The target is a WXG100 family type VII secretion protein from Actinomycetes. Its binding site is a long, mostly helical surface, rich in nonpolar side chains with charged and polar ones among them.

Target sequence: MADGQFDIKPWELQGEGREFESISNDFARASMALSSGLEALGEPWGDDQIGEYFGTVYTGARDGIIESMDHLSEQIGKIGDGLQQMADAVSRTDEQLSAGLDQVY

Starting binder sequence: LKELRELMDIAADELEKLKYAAKALIPFVEIMIDKGKKKSDKGAKEVAKKIKSAISILSDIINIAEDAIKLIKRIAKLLKKFD

The starting design was an 83-residue minibinder with two helices. Helix 1 lay against target residues including F54, Y58, I65, L72 and I79, while helix 2 ran past the target's L41, L34, F27, F20 and E16. Every structure here was predicted, and every binding outcome was inferred from those structures rather than measured.

## Candidate 1

The binder substitutions E14→F/L15→M were predicted to diminish binding greatly. On helix 1, E14 had hydrogen-bonded to target H71, and L15 had rested against target F27 and L72. Phenylalanine cannot make that hydrogen bond, but the candidate could not be placed reliably on the target, so its contacts and the responsible substitution remained unknown.

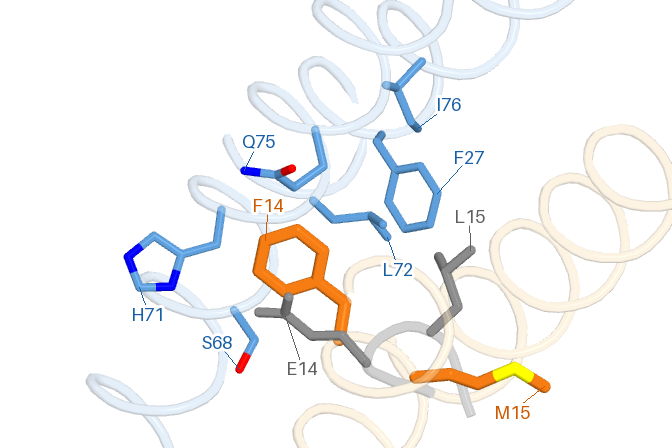
E14→F/L15→M near target F27, H71 and L72, with old side chains in gray, new ones in orange and target residues in blue. Only one of the repeated predictions is pictured each time, with dashes for its possible hydrogen bonds; the discussion ignores those that don't recur across predictions.

## Candidate 2

L4→I/L71→I was predicted to be neutral. On helix 1, position 4 exchanged target I79 for M86 while keeping G82. On helix 2, position 71 kept target E19 and F20 and added I23. Isoleucine matches leucine in size and hydrophobicity, which may explain the tolerance.

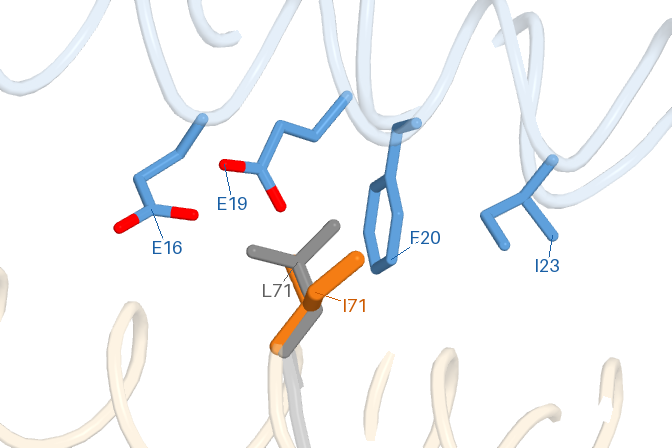
L71→I beside target E19, F20 and I23.

## Candidate 3

L71→I alone also left the modelled interface about as good as before. The isoleucine again reached target I23, as did binder I64, while binder A68 lost that contact. Packing seems to have been redistributed without being improved, and the leucine stayed.

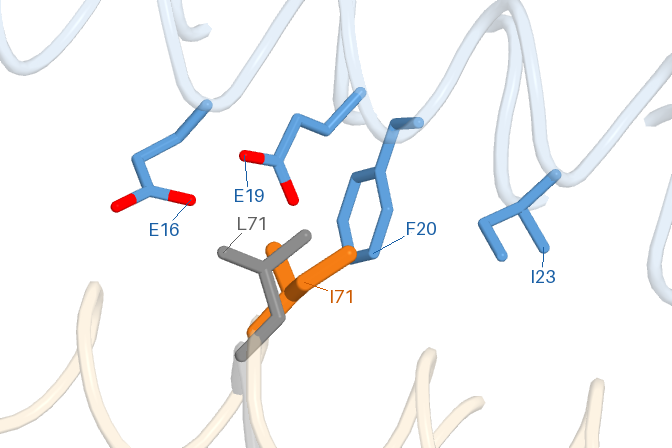
L71→I with target E16, E19, F20 and I23.

## Candidate 4

L4→I/L18→F brought no clear predicted change. Binder I4 again traded target I79 for M86. In the middle of helix 1, F18 kept target I65, M69 and L72 but exchanged F27 for S68, while binder E14 and A21 lost some packing. The larger nonpolar ring appeared tolerable in this pairing but offered no advantage.

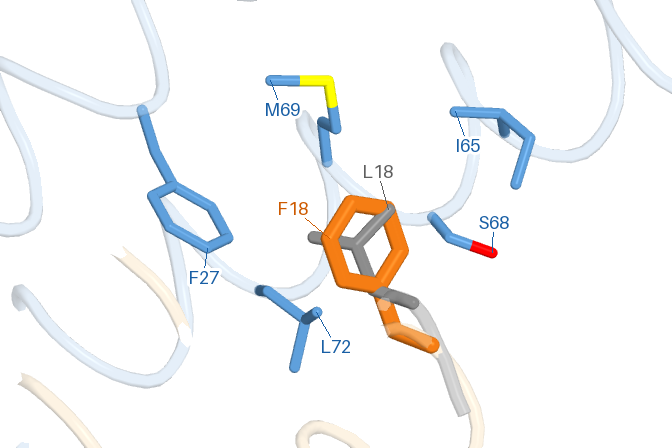
L18→F among target F27, I65, S68, M69 and L72.

## Candidate 5

E14→R/A22→P produced a large predicted loss, and no dependable bound arrangement emerged. Arginine reversed the charge of the side chain that had bonded to target H71. Binder A22 had only grazed target I65, but proline lacks a backbone amide hydrogen and could have disrupted helix 1. Either substitution might have been responsible.

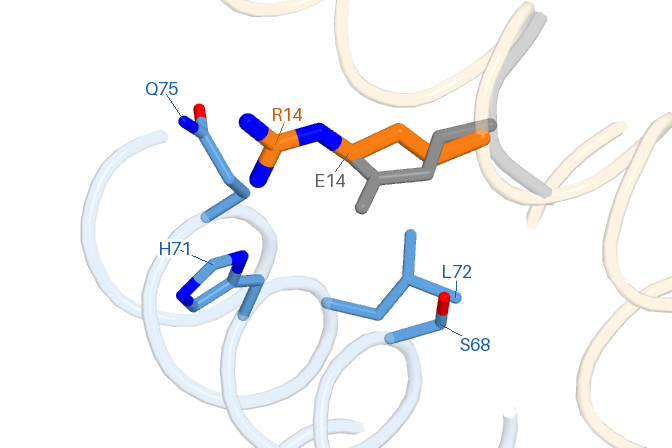
E14→R near target S68, H71, L72 and Q75.

## Candidate 6

F28→L was predicted to be beneficial, and this became the best design so far. The helix 1 phenylalanine had touched target F54, V57 and Y58, whereas leucine kept only F54 and Y58. A smaller side chain may fit those aromatic rings more comfortably, although the contacts alone did not explain the gain.

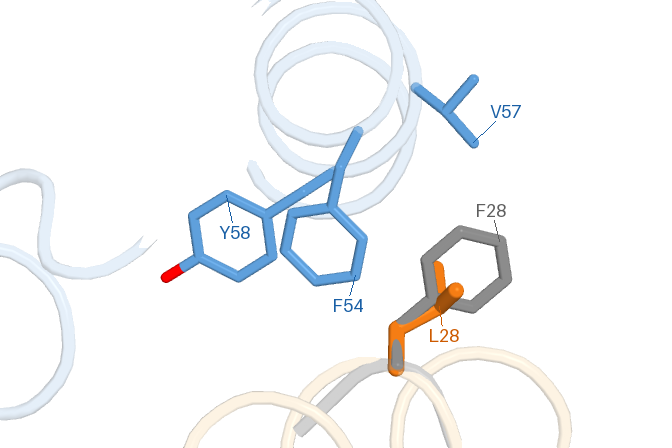
F28→L against target F54, V57 and Y58.

## Candidate 7

With L7→M/L18→Y, the modelled interface deteriorated sharply. Position 7 still met target K78 and I79, and Y18 kept the leucine's partners while adding target S68, so the contacts revealed little. Burying tyrosine's hydroxyl among target F27, I65, M69 and L72 could be costly, though the methionine could not be excluded as a cause.

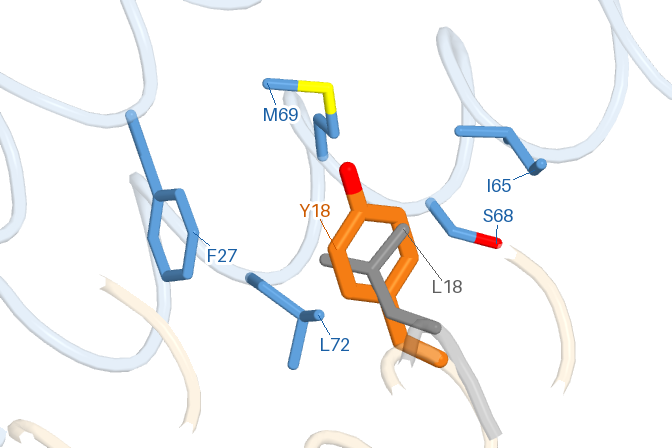
L18→Y among target F27, I65, S68, M69 and L72.

## Candidate 8

I61→T/L78→M, both on helix 2, was expected neither to help nor to hurt. The smaller threonine kept target M69 but lost A30 and L34, while methionine kept target I8 and added E16. New contacts elsewhere, including binder A54 with target L38, may have offset the lost packing.

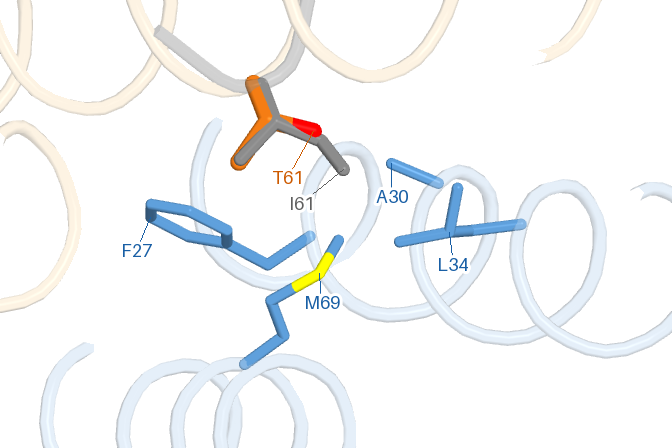
I61→T near target A30, L34 and M69.

## Candidate 9

M8→T/I75→S gave a predicted gain, and both substitutions were carried forward with L28. Position 8 stayed against target I79. On helix 2, I75 had packed against target E16, F20 and L83; serine gave up L83, kept F20 and hydrogen-bonded to E16. A hydroxyl plausibly suits that carboxylate better than a hydrocarbon does, but neither substitution was tested alone.

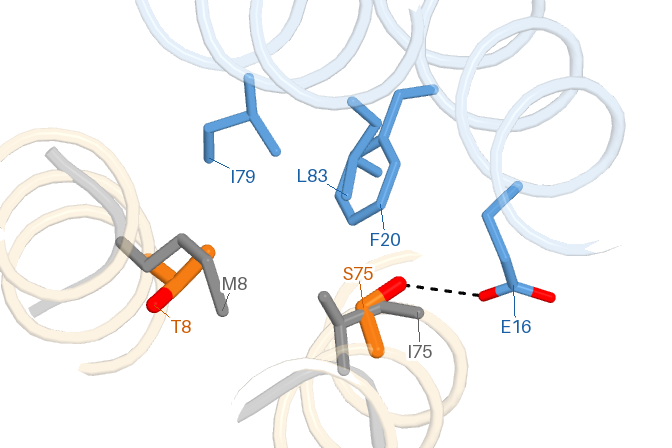
M8→T/I75→S with target E16, F20, I79 and L83.

## Candidate 10

L25→F/V47→Q was predicted to boost binding, and both joined the best design so far. On helix 1, phenylalanine retained target Y58 and I65 and extended to L38, A61 and R62. On helix 2, V47 had scarcely reached target L41, whereas the longer glutamine hydrogen-bonded to its backbone. Fuller packing, the new bond or both could account for the gain.

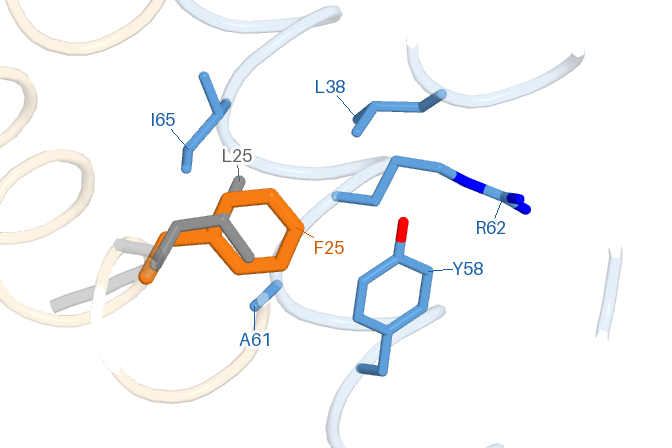
L25→F among target L38, Y58, A61, R62 and I65.

## Candidate 11

F25→V/L58→F was expected to hurt. Valine kept only target Y58 from the ring's broad set of partners. From helix 2, binder F58 reached target Y58 and I65 as well as L34, while binder L28 and M32 lost some packing. A ring supplied from the other helix apparently could not stand in for F25.

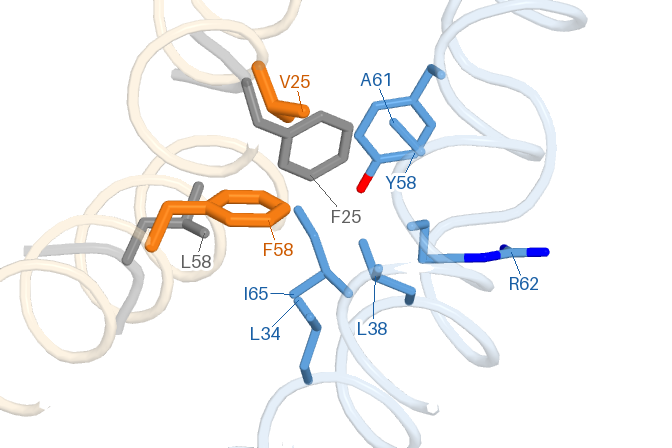
F25→V/L58→F near target L34, L38, Y58 and I65.

## Candidate 12

L18→F/L78→F was predicted to be deleterious. Binder F18 again exchanged target F27 for S68. Near the end of helix 2, F78 kept target I8 but traded E12 and L13 for E16. Since F18 had been tolerated in candidate 4, suspicion fell on F78, although the surrounding design had also changed.

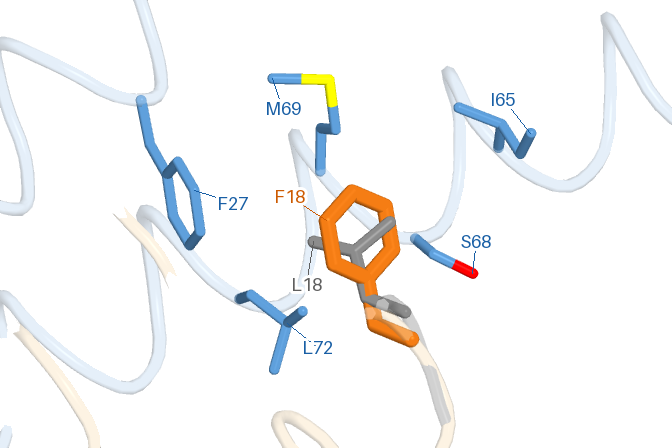
L18→F beside target F27, I65, S68, M69 and L72.

## Candidate 13

M32→L made little predicted difference and was not kept. Late in helix 1, leucine preserved the methionine's contacts with target P44, W45, F54 and Y58, losing only L41. This largely aromatic patch seemed to accept either medium-sized nonpolar side chain.

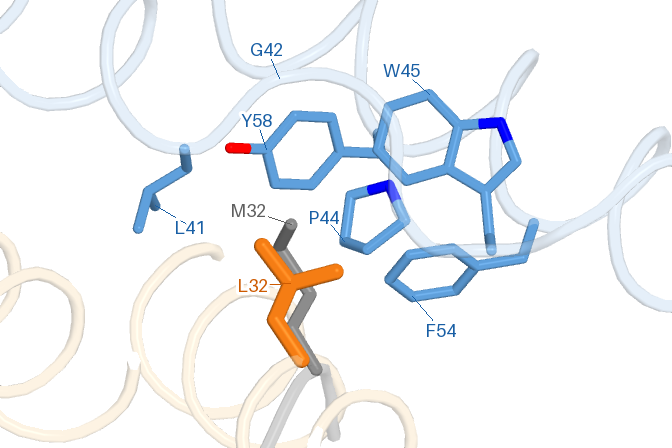
M32→L among target L41, P44, W45, F54 and Y58.

## Candidate 14

L15→V was predicted to be neutral. The shorter valine still touched target L72 but no longer reached F27. Binder L18 and I64 also lay against that ring, which may have made the contact from position 15 dispensable.

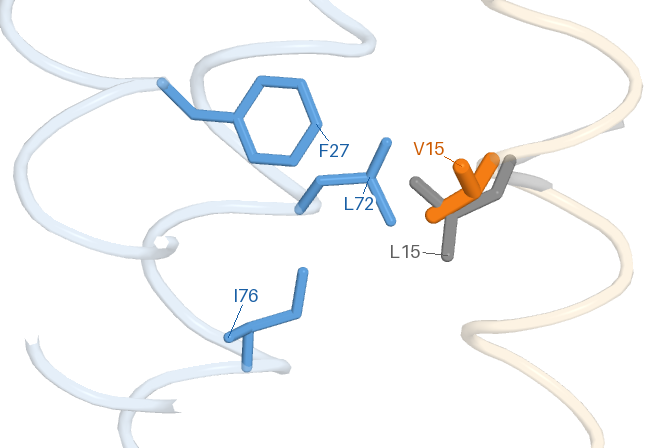
L15→V near target F27, L72 and I76.

## Candidate 15

With K50→I/I61→T, the modelled interface held roughly steady. On helix 2, position 50 moved from target A40 to G37 and L41, while threonine again lost target A30 and L34. Binder I57 picked up target A30 and binder A54 reached target L38, perhaps compensating.

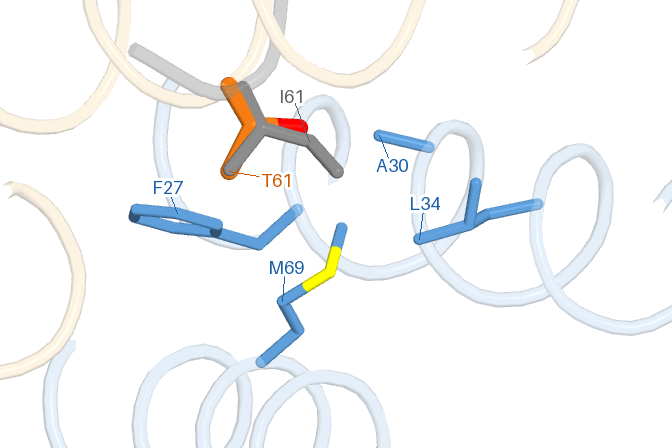
I61→T with target F27, A30, L34 and M69.

## Candidate 16

F82→V was expected to leave binding about the same. In the binder's terminal loop, phenylalanine had touched target I8, L13, M86 and V90, and valine retained only I8. The contacts did not explain why so much packing could be spared, though chain ends are often loosely held.

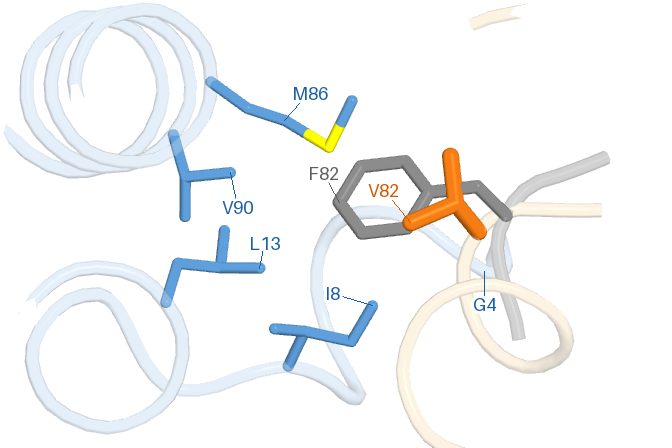
F82→V near target I8, L13, M86 and V90.

## Candidate 17

S75→H/F82→W led to a predicted loss. Histidine touched target F20 and L83 but lacked serine's hydrogen bond to target E16. Tryptophan kept target I8 and M86 and exchanged L13 and V90 for Q5, while binder L78 and L79 lost contacts. The missing bond or crowding by the larger side chains could have been responsible.

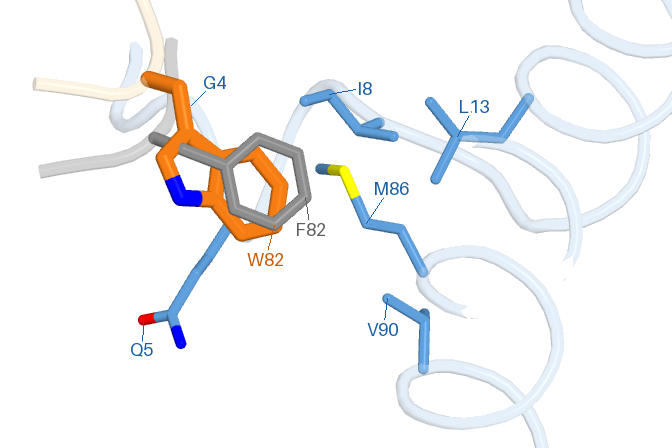
F82→W beside target Q5, I8, L13, M86 and V90.

## Candidate 18

L18→N was predicted to diminish binding. Asparagine gained a hydrogen bond to target S68 and stayed against L72, but lost F27, I65 and M69. This lone substitution suggested that a polar bond here could not repay the loss of hydrophobic packing.

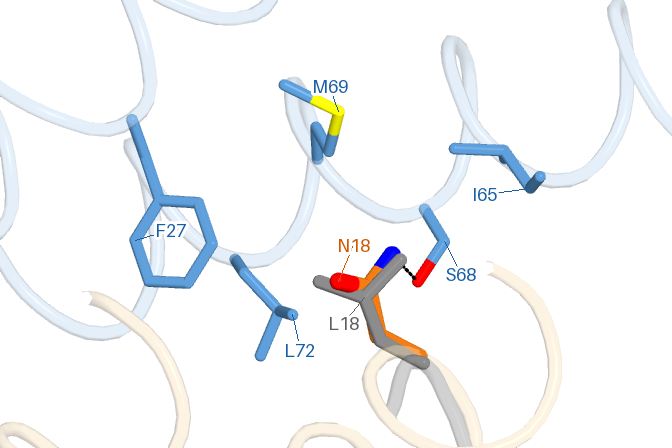
L18→N among target F27, I65, S68, M69 and L72.

## The final design

The best design overall was candidate 10, which carried M8→T/L25→F/F28→L/V47→Q/I75→S and represented a large predicted gain over the start.

Final binder sequence: LKELRELTDIAADELEKLKYAAKAFIPLVEIMIDKGKKKSDKGAKEQAKKIKSAISILSDIINIAEDAIKLIKRSAKLLKKFD

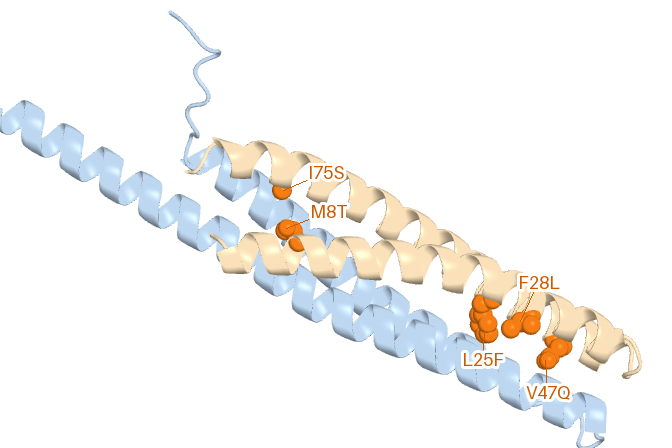
The final complex, with the target in pale blue, the binder in pale orange and side chains that differ from the start as orange spheres.

## What this target wants

The predictions favor a long nonpolar binder face with well-placed polar partners. On helix 1, they favor leucine at 18 against target F27, I65, M69 and L72, and phenylalanine at 25 reaching target L38, Y58 and I65. Beside target F54 and Y58, leucine is preferred to phenylalanine at binder position 28, and either methionine or leucine serves at 32.

The favored polar pattern pairs binder E14 with target S68 and H71, binder Q47 with the backbone of target L41, and binder S75 with target E16, alongside salt bridges from binder R74 to target E16 and E19. Support for E14, F25, Q47 and S75, like that for T8, came from paired substitutions, and R74 was never varied.

Binder positions 4, 15, 50, 61, 71 and 82 tolerated similar-sized or smaller side chains. The predictions argue against asparagine at 18 and, less certainly because they came in pairs, against tyrosine there, replacing E14, shrinking F25, putting proline within helix 1, or adding bulkier rings at 75, 78 and 82.